How does a small helical protein grip a surface where greasy side chains lie among long, positively charged ones? This site on a HIRAN domain-containing protein from Gammaproteobacteria offers a loop rich in aromatic residues, a short helix and neighboring strands, with arginines in between. A partner must cover the nonpolar patches while accommodating the charges. None of the binders here has been made or assayed, and every structure and binding effect is a prediction.

Target sequence: MEYSVIVAGTGFEGRQGRIRLAVKEGMEVKLVPEPNNPHDENAIAVYVTVRRWFTLFLTTDVHIGYIKKERAKFFTKKLREGGKILGAYVKSMYLELDHPRVSLIVETDW

Starting design, a 79-residue minibinder: NNPYPVKKDYIKLIVYIIALIIAIKLKKIVKKKFSKKSKKAKKILKILDEMEKDSKDDIFLKTEVIKDKKKKQEYDANQ

Modelled complex:
Amino acid sequence: MEYSVIVAGTGFEGRQGRIRLAVKEGMEVKLVPEPNNPHDENAIAVYVTVRRWFTLFLTTDVHIGYIKKERAKFFTKKLREGGKILGAYVKSMYLELDHPRVSLIVETDW
Amino acid sequence: NNPYPVKKDYIKLIVYIIALIIAIKLKKIVKKKFSKKSKKAKKILKILDEMEKDSKDDIFLKTEVIKDKKKKQEYDANQ
């Protein structure tokens, strides 16, 4: 199944700078559940993987925000039921805003 | 045991700084030794410009990762 997902918290605590530098369309995304997050036990952190040709052995996973709360709750439920996230990547972005907009495609086995 | 290790991040930061220095020095060498009208020199300079920019960006991004890990360490220590 494919889901179109908005990344929340892209303007929080100065993340705009890292997002503007790191995020490109089509980039690989890692989704990391944070069950010990004191604000939301269903939180799923979003990282983009920055890779360069001249550092083939080195990557940097940059935290850019969280899956929106309602979608994160749904995904967390499916993960508890034994579902798997097969992959994620950056679909689109509008980076000129005070809150940069980043949209993902998330692929799942449910 | 440290849940937020930064040693490998500092090593990567050093590698990115070295890449930046190499890009800058190679650009100077190419500009000295080749005609400004050379097609090969223009292509090489474009690649080195990208390497310089990407190295600067990666230094910033790796610094942000280190800052994030240090914040999490401080938060956990104050619980």

The binder's first helix lies against the target's loop around F54 and L58. Its second helix runs past target W53, R52, L21 and R18. Each candidate is built on, and compared with, the best design so far.

We begin with V15F+D54S. Binder V15 rests on target L58, while D54 lies against target F54 and forms a salt bridge with R52. The pair is predicted to be tolerated, with no real gain, and is set aside. Both new residues keep their neighbors, but the salt bridge goes, as does binder A19's contact with target F54. That bridge seems dispensable.

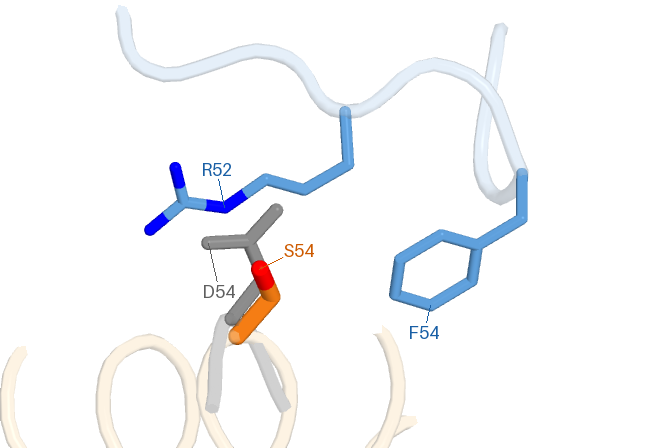
D54S beside target R52 and F54, with the old side chain gray, the new one orange and target residues blue. Throughout, dashed lines are the polar contacts of just the one model drawn; the text follows the consensus of the predictions, so the two can differ.

In K12R+D58S, the lysine being replaced touches target L58 and hydrogen-bonds to the T59 backbone, and the aspartate pairs with target R52. Predicted affinity is about the same, so the starting design stays. Arginine reproduces the lysine's contacts, though others along the first helix are lost. Serine only grazes the target, but binder D57 now pairs with R52, which may compensate.

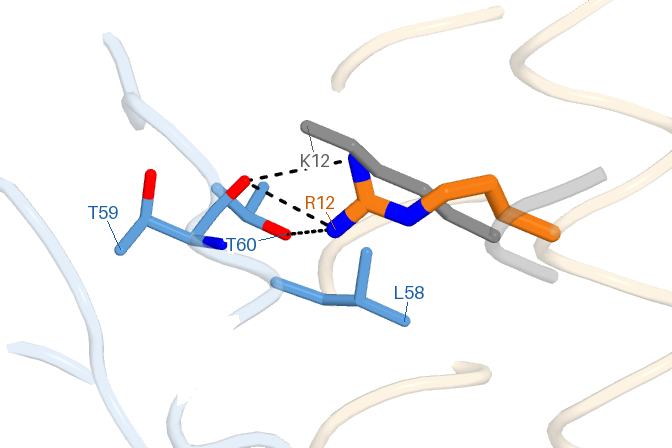
K12R with target L58, T59 and T60.

V65L enlarges a binder residue that just brushes target T60 and D61. This is predicted to be severely damaging, and the binder can no longer be placed reliably. Perhaps a lightly touching residue can still lack room to grow.

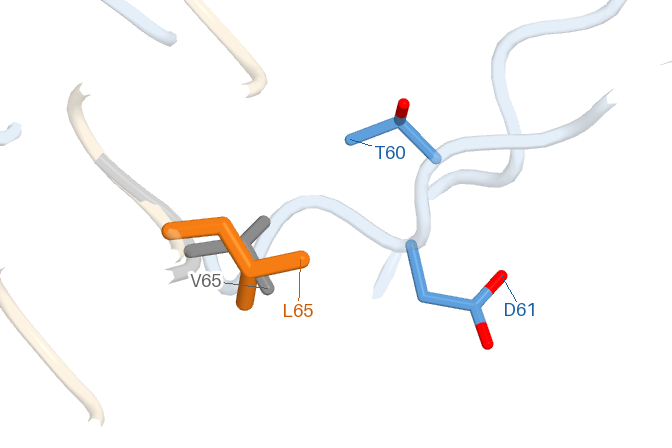
V65L next to target T60 and D61.

Y16L+D58E alters the tyrosine that lies on target T55 and hydrogen-bonds to T60, along with the aspartate paired with R52. Predicted affinity decreases. Glutamate keeps the salt bridge and reaches target T60, whereas leucine scarcely meets T55 and binder D54 loses its bridge. The missing tyrosine is a plausible cause, although the mutations are not separated.

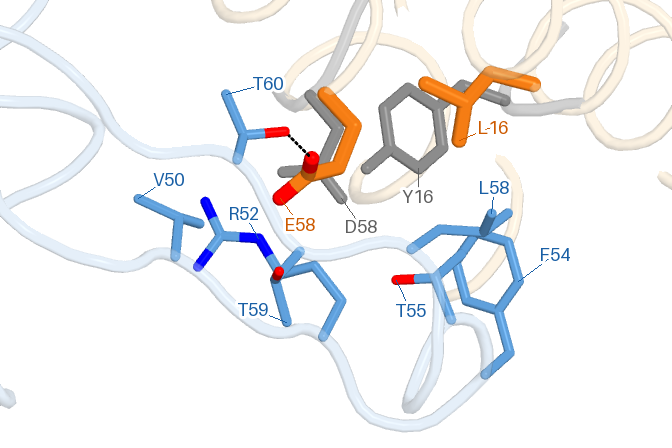
D58E and Y16L among target R52, F54, T55 and T60.

D54L+F60Y changes the aspartate against target R52 and F54, and the phenylalanine on target L21. The candidate is expected to be a stronger binder and becomes the best design so far. Leucine gives up the salt bridge but still contacts both residues, tyrosine stays on L21, and binder K72 gains a hydrogen bond to target Y47. Leucine may suit an aromatic ring and an arginine's hydrocarbon stem, but either mutation could supply the gain.

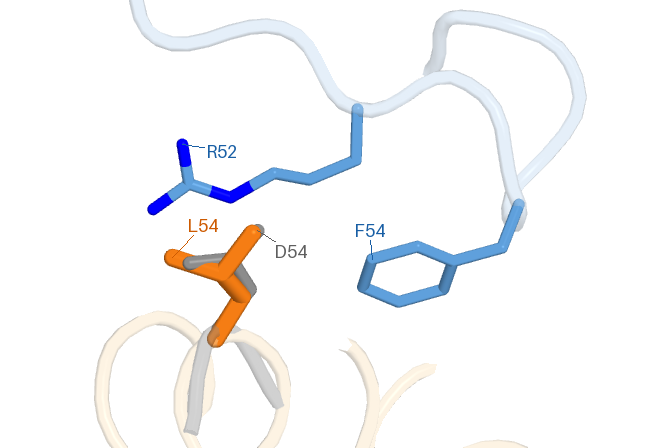
D54L with target R52 and F54.

D58G removes the binder side chain that lies along target R52 and pairs with its charge. Predicted affinity is far lower, and no convincing binding mode emerges. Since serine was tolerated here alongside K12R, charge may not be the whole story. Glycine probably also weakens the helix, and position 54 no longer offers R52 another acid.

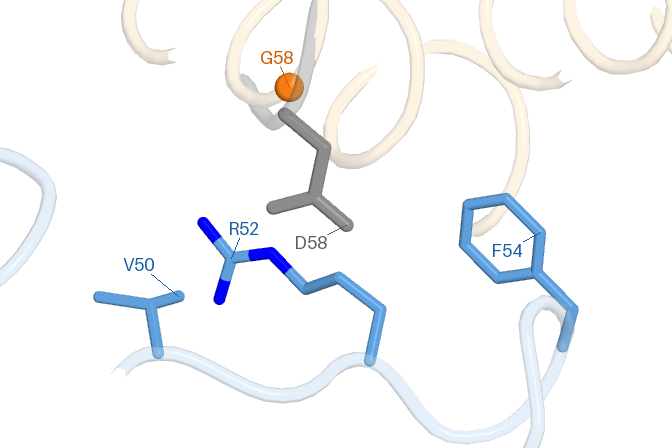
D58G near target V50, R52 and F54.

Consider L61K+Y75F. Binder L61 nestles among target R18, A22, V50 and V62, while Y75 touches target P38. The combination is predicted to destabilize the complex greatly, leaving its arrangement uncertain. A charge in that largely nonpolar pocket is the likelier culprit, though Y75F may contribute.

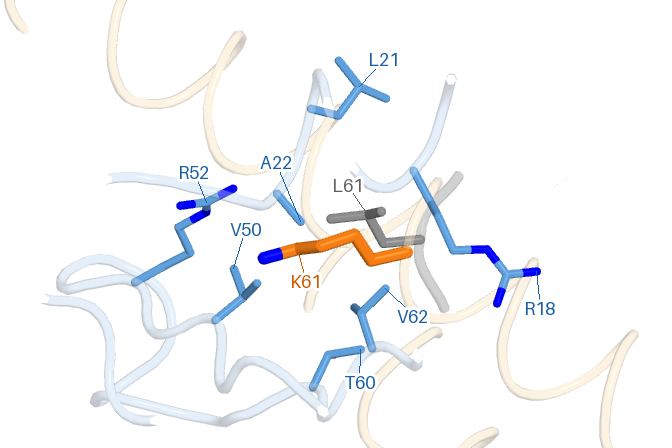
L61K laid onto the earlier design's pose, with target R18, A22, V50 and V62.

L61D puts an acid in place of the same pocket leucine, this time alone. The result is expected to be a much weaker binder, with no dependable placement. Even with target R18 nearby, a short carboxylate seems a poor substitute for a snug hydrocarbon.

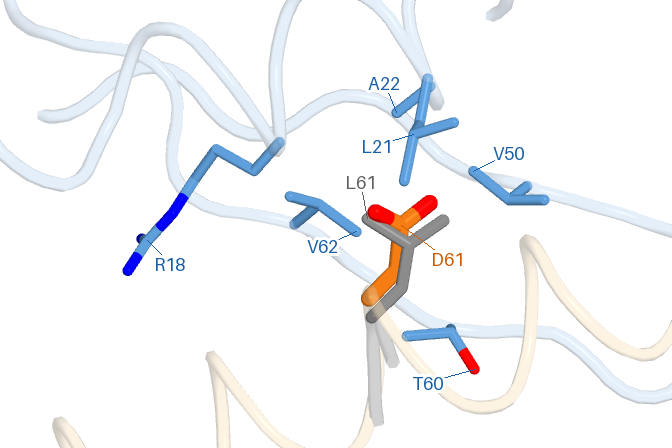
L61D on the earlier design's pose, surrounded by target R18, A22, V50 and V62.

A19S adds a hydroxyl to the binder alanine touching target F54. It is predicted to be advantageous and is carried forward with D54L+F60Y. Serine keeps the contact, and the hydrogen bond from binder K72 to target Y47 disappears. These contacts do not explain the improvement.

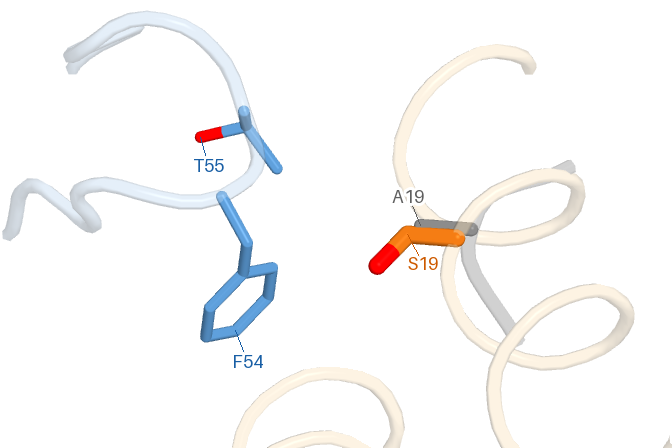
A19S beside target F54 and T55.

D57E+K62Q involves an aspartate resting on target L21 and a lysine resting on target T60. Predicted affinity increases, and both mutations join the best design so far. The longer glutamate keeps L21 while reaching target R52 for a salt bridge, and glutamine hydrogen-bonds to T60. Extra reach and less positive charge near an arginine could both help, but their shares are unknown.

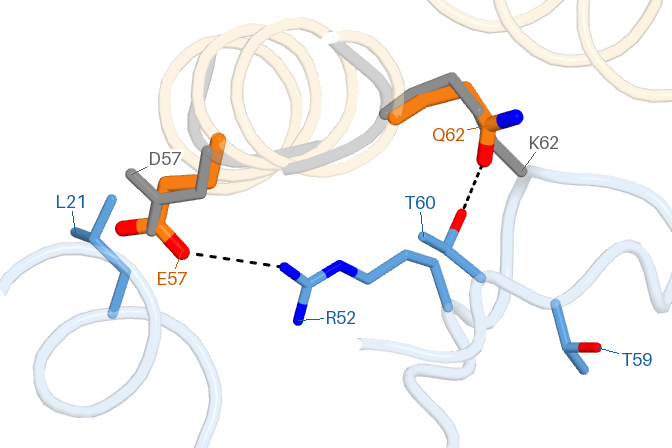
D57E and K62Q with target L21, R52, T59 and T60.

K12E reverses the charge of the binder residue that hydrogen-bonds to the backbone of target T59. Predicted affinity drops sharply. Glutamate touches target L58 but loses the bond. Lysine and arginine can donate a hydrogen bond to a backbone carbonyl and glutamate cannot, which would explain why only the arginine swap was tolerated.

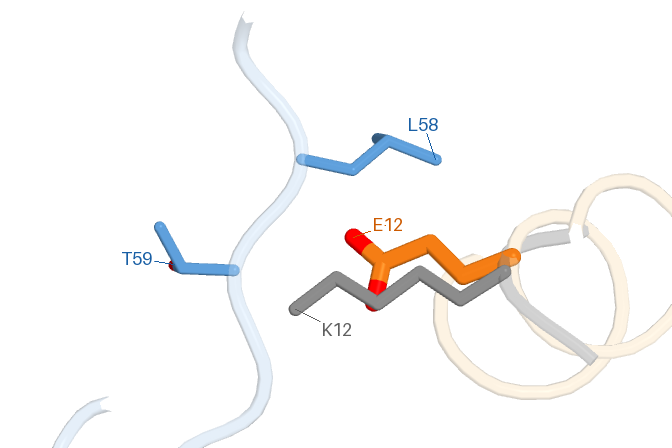
K12E near target L58 and T59.

Y16S trades the ring on target T55, with its hydrogen bond to T60, for a small alcohol. The mutation is predicted to be highly damaging. Serine makes no lasting contact, and a new salt bridge from binder K72 to target E34 does not make up for it. A hydroxyl apparently needs the ring to carry it across the gap.

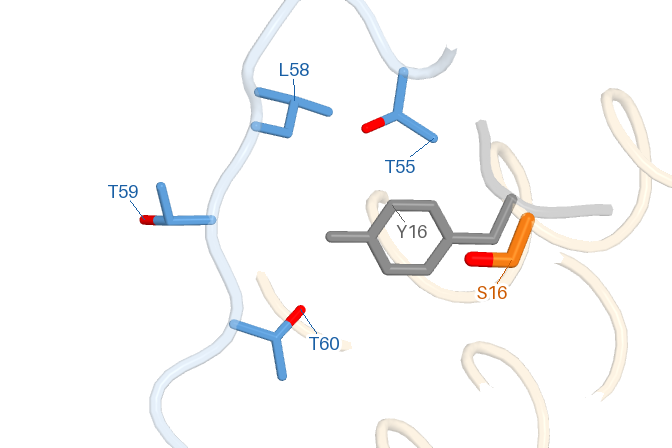
Y16S with target T55, L58, T59 and T60.

In L54I+D68T, the leucine against target R52 and F54 becomes its isomer, and the aspartate paired with target R18 becomes threonine. Predicted affinity is much lower, with no trustworthy model of the complex. Both replacements branch close to the backbone, which helices tend to disfavor, and one removes a charge partner. Either could be responsible.

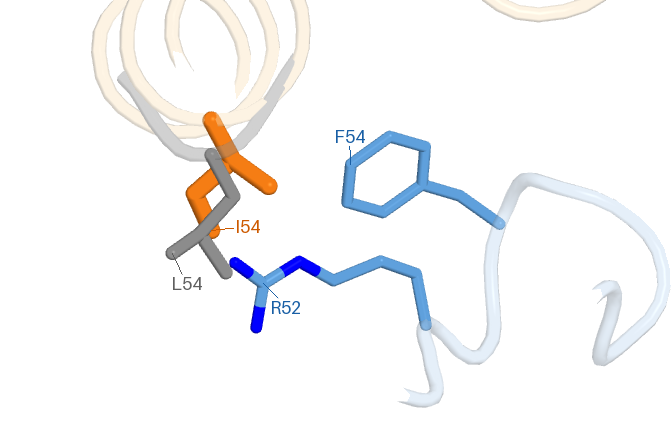
L54I against target R52 and F54.

L61W offers a large aromatic in place of the leucine contacting target R18, A22 and V62. This is predicted to destabilize the complex severely, and the binder finds no clear position. Tryptophan is probably too bulky, suggesting that the pocket selects for size as well as nonpolar character.

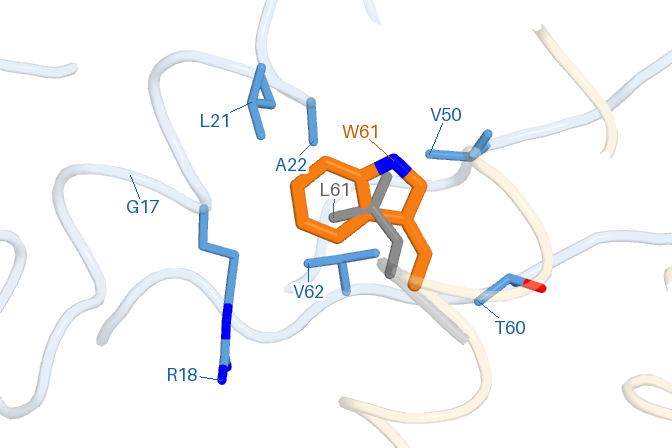
L61W among target R18, L21, A22, V50 and V62.

S55P changes a second-helix serine that only skims target F54. A far weaker binder is expected. Proline does settle against F54, but binder S19 loses its contact with that ring. Lacking a backbone NH, proline probably distorts the helix at a cost that added contact cannot repay.

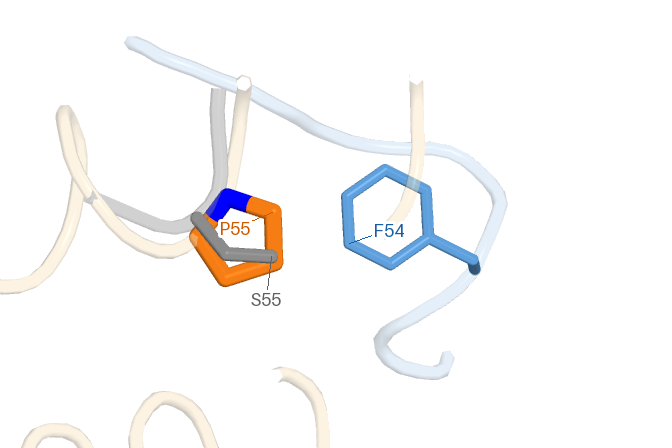
S55P beside target F54.

Y16F+D68K removes the hydroxyl bonded to target T60 and reverses the charge paired with target R18. Predicted affinity decreases steeply. Phenylalanine covers target T55 and L58, and lysine hydrogen-bonds to target H63, but both original polar links are gone. Either loss may matter, as may repulsion from R18.

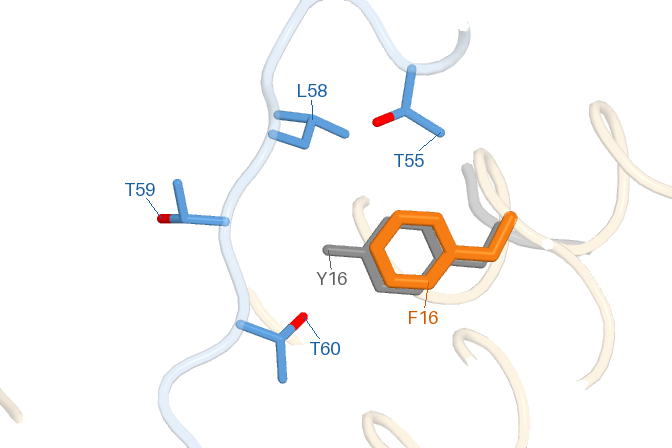
Y16F with target T55, L58, T59 and T60.

E57Q+L61K neutralizes the glutamate that touches target L21 and pairs with R52, and replaces the pocket leucine. The pair is predicted to be very damaging, and the binder's placement becomes uncertain. This matches the other changes at position 61, so it says little about E57Q itself.

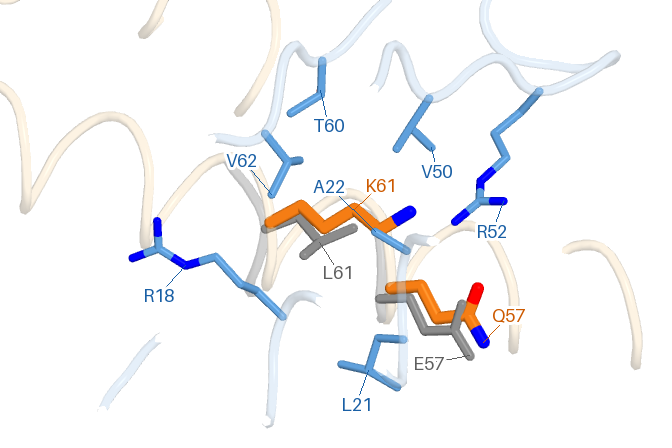
L61K and E57Q laid onto the earlier design's pose, with target R18, L21, A22, R52 and V62.

Y16L+E74L combines a change to the tyrosine on target T55 and T60 with one at a glutamate that has no persistent target contact. Predicted affinity is lower. L16 hardly reaches T55, L74 stays clear of the target, and binder E57 loses its bridge to target R52. With Y16L common to two candidates predicted to be weaker, the tyrosine's loss is the likely explanation.

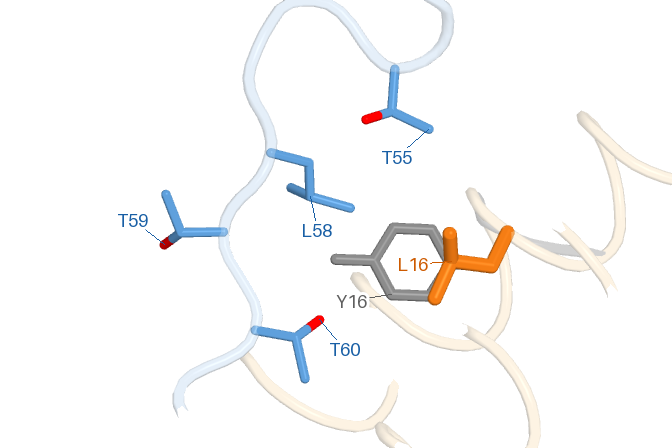
Y16L near target T55, L58, T59 and T60.

The best design overall carries A19S+D54L+D57E+F60Y+K62Q. Its predicted affinity is far higher than that of the starting design, and its interface is modelled with confidence.

Final sequence: NNPYPVKKDYIKLIVYIISLIIAIKLKKIVKKKFSKKSKKAKKILKILDEMEKLSKEDIYLQTEVIKDKKKKQEYDANQ

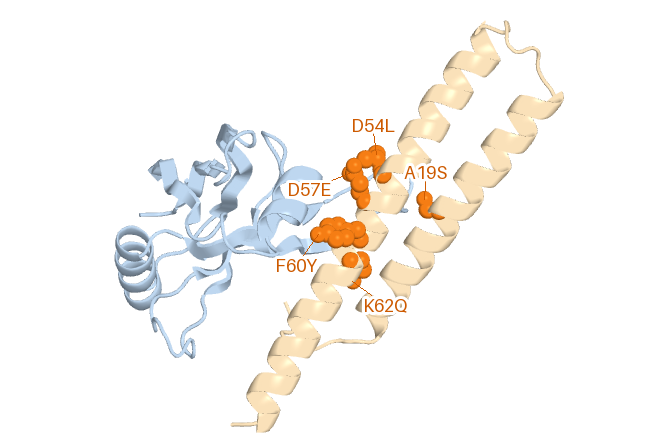
The whole final complex, with the target pale blue, the binder pale orange and the side chains that differ from the start as orange spheres.

For this target, the predictions favor a binder with leucine at 61, filling the pocket by target R18, A22 and V62, and tyrosine at 16, spanning target T55 and T60. Position 12 needs a long hydrogen-bond donor, lysine or arginine, for the target T59 backbone. Binder V15, I47, M51, L54 and Y60 provide nonpolar cover for the target's L58, W53, F54 and L21, with a small serine at 19 also meeting F54.

Around that core, the favored design presents E57 and D58 to target R52, E64 and D68 to target R18, and Q62 to target T60, although several of these choices were never examined singly. The predictions argue against charge or extra bulk at binder position 61, leucine at 65, an acid at 12, losing the tyrosine at 16, and proline at 55 or glycine at 58 within the second helix.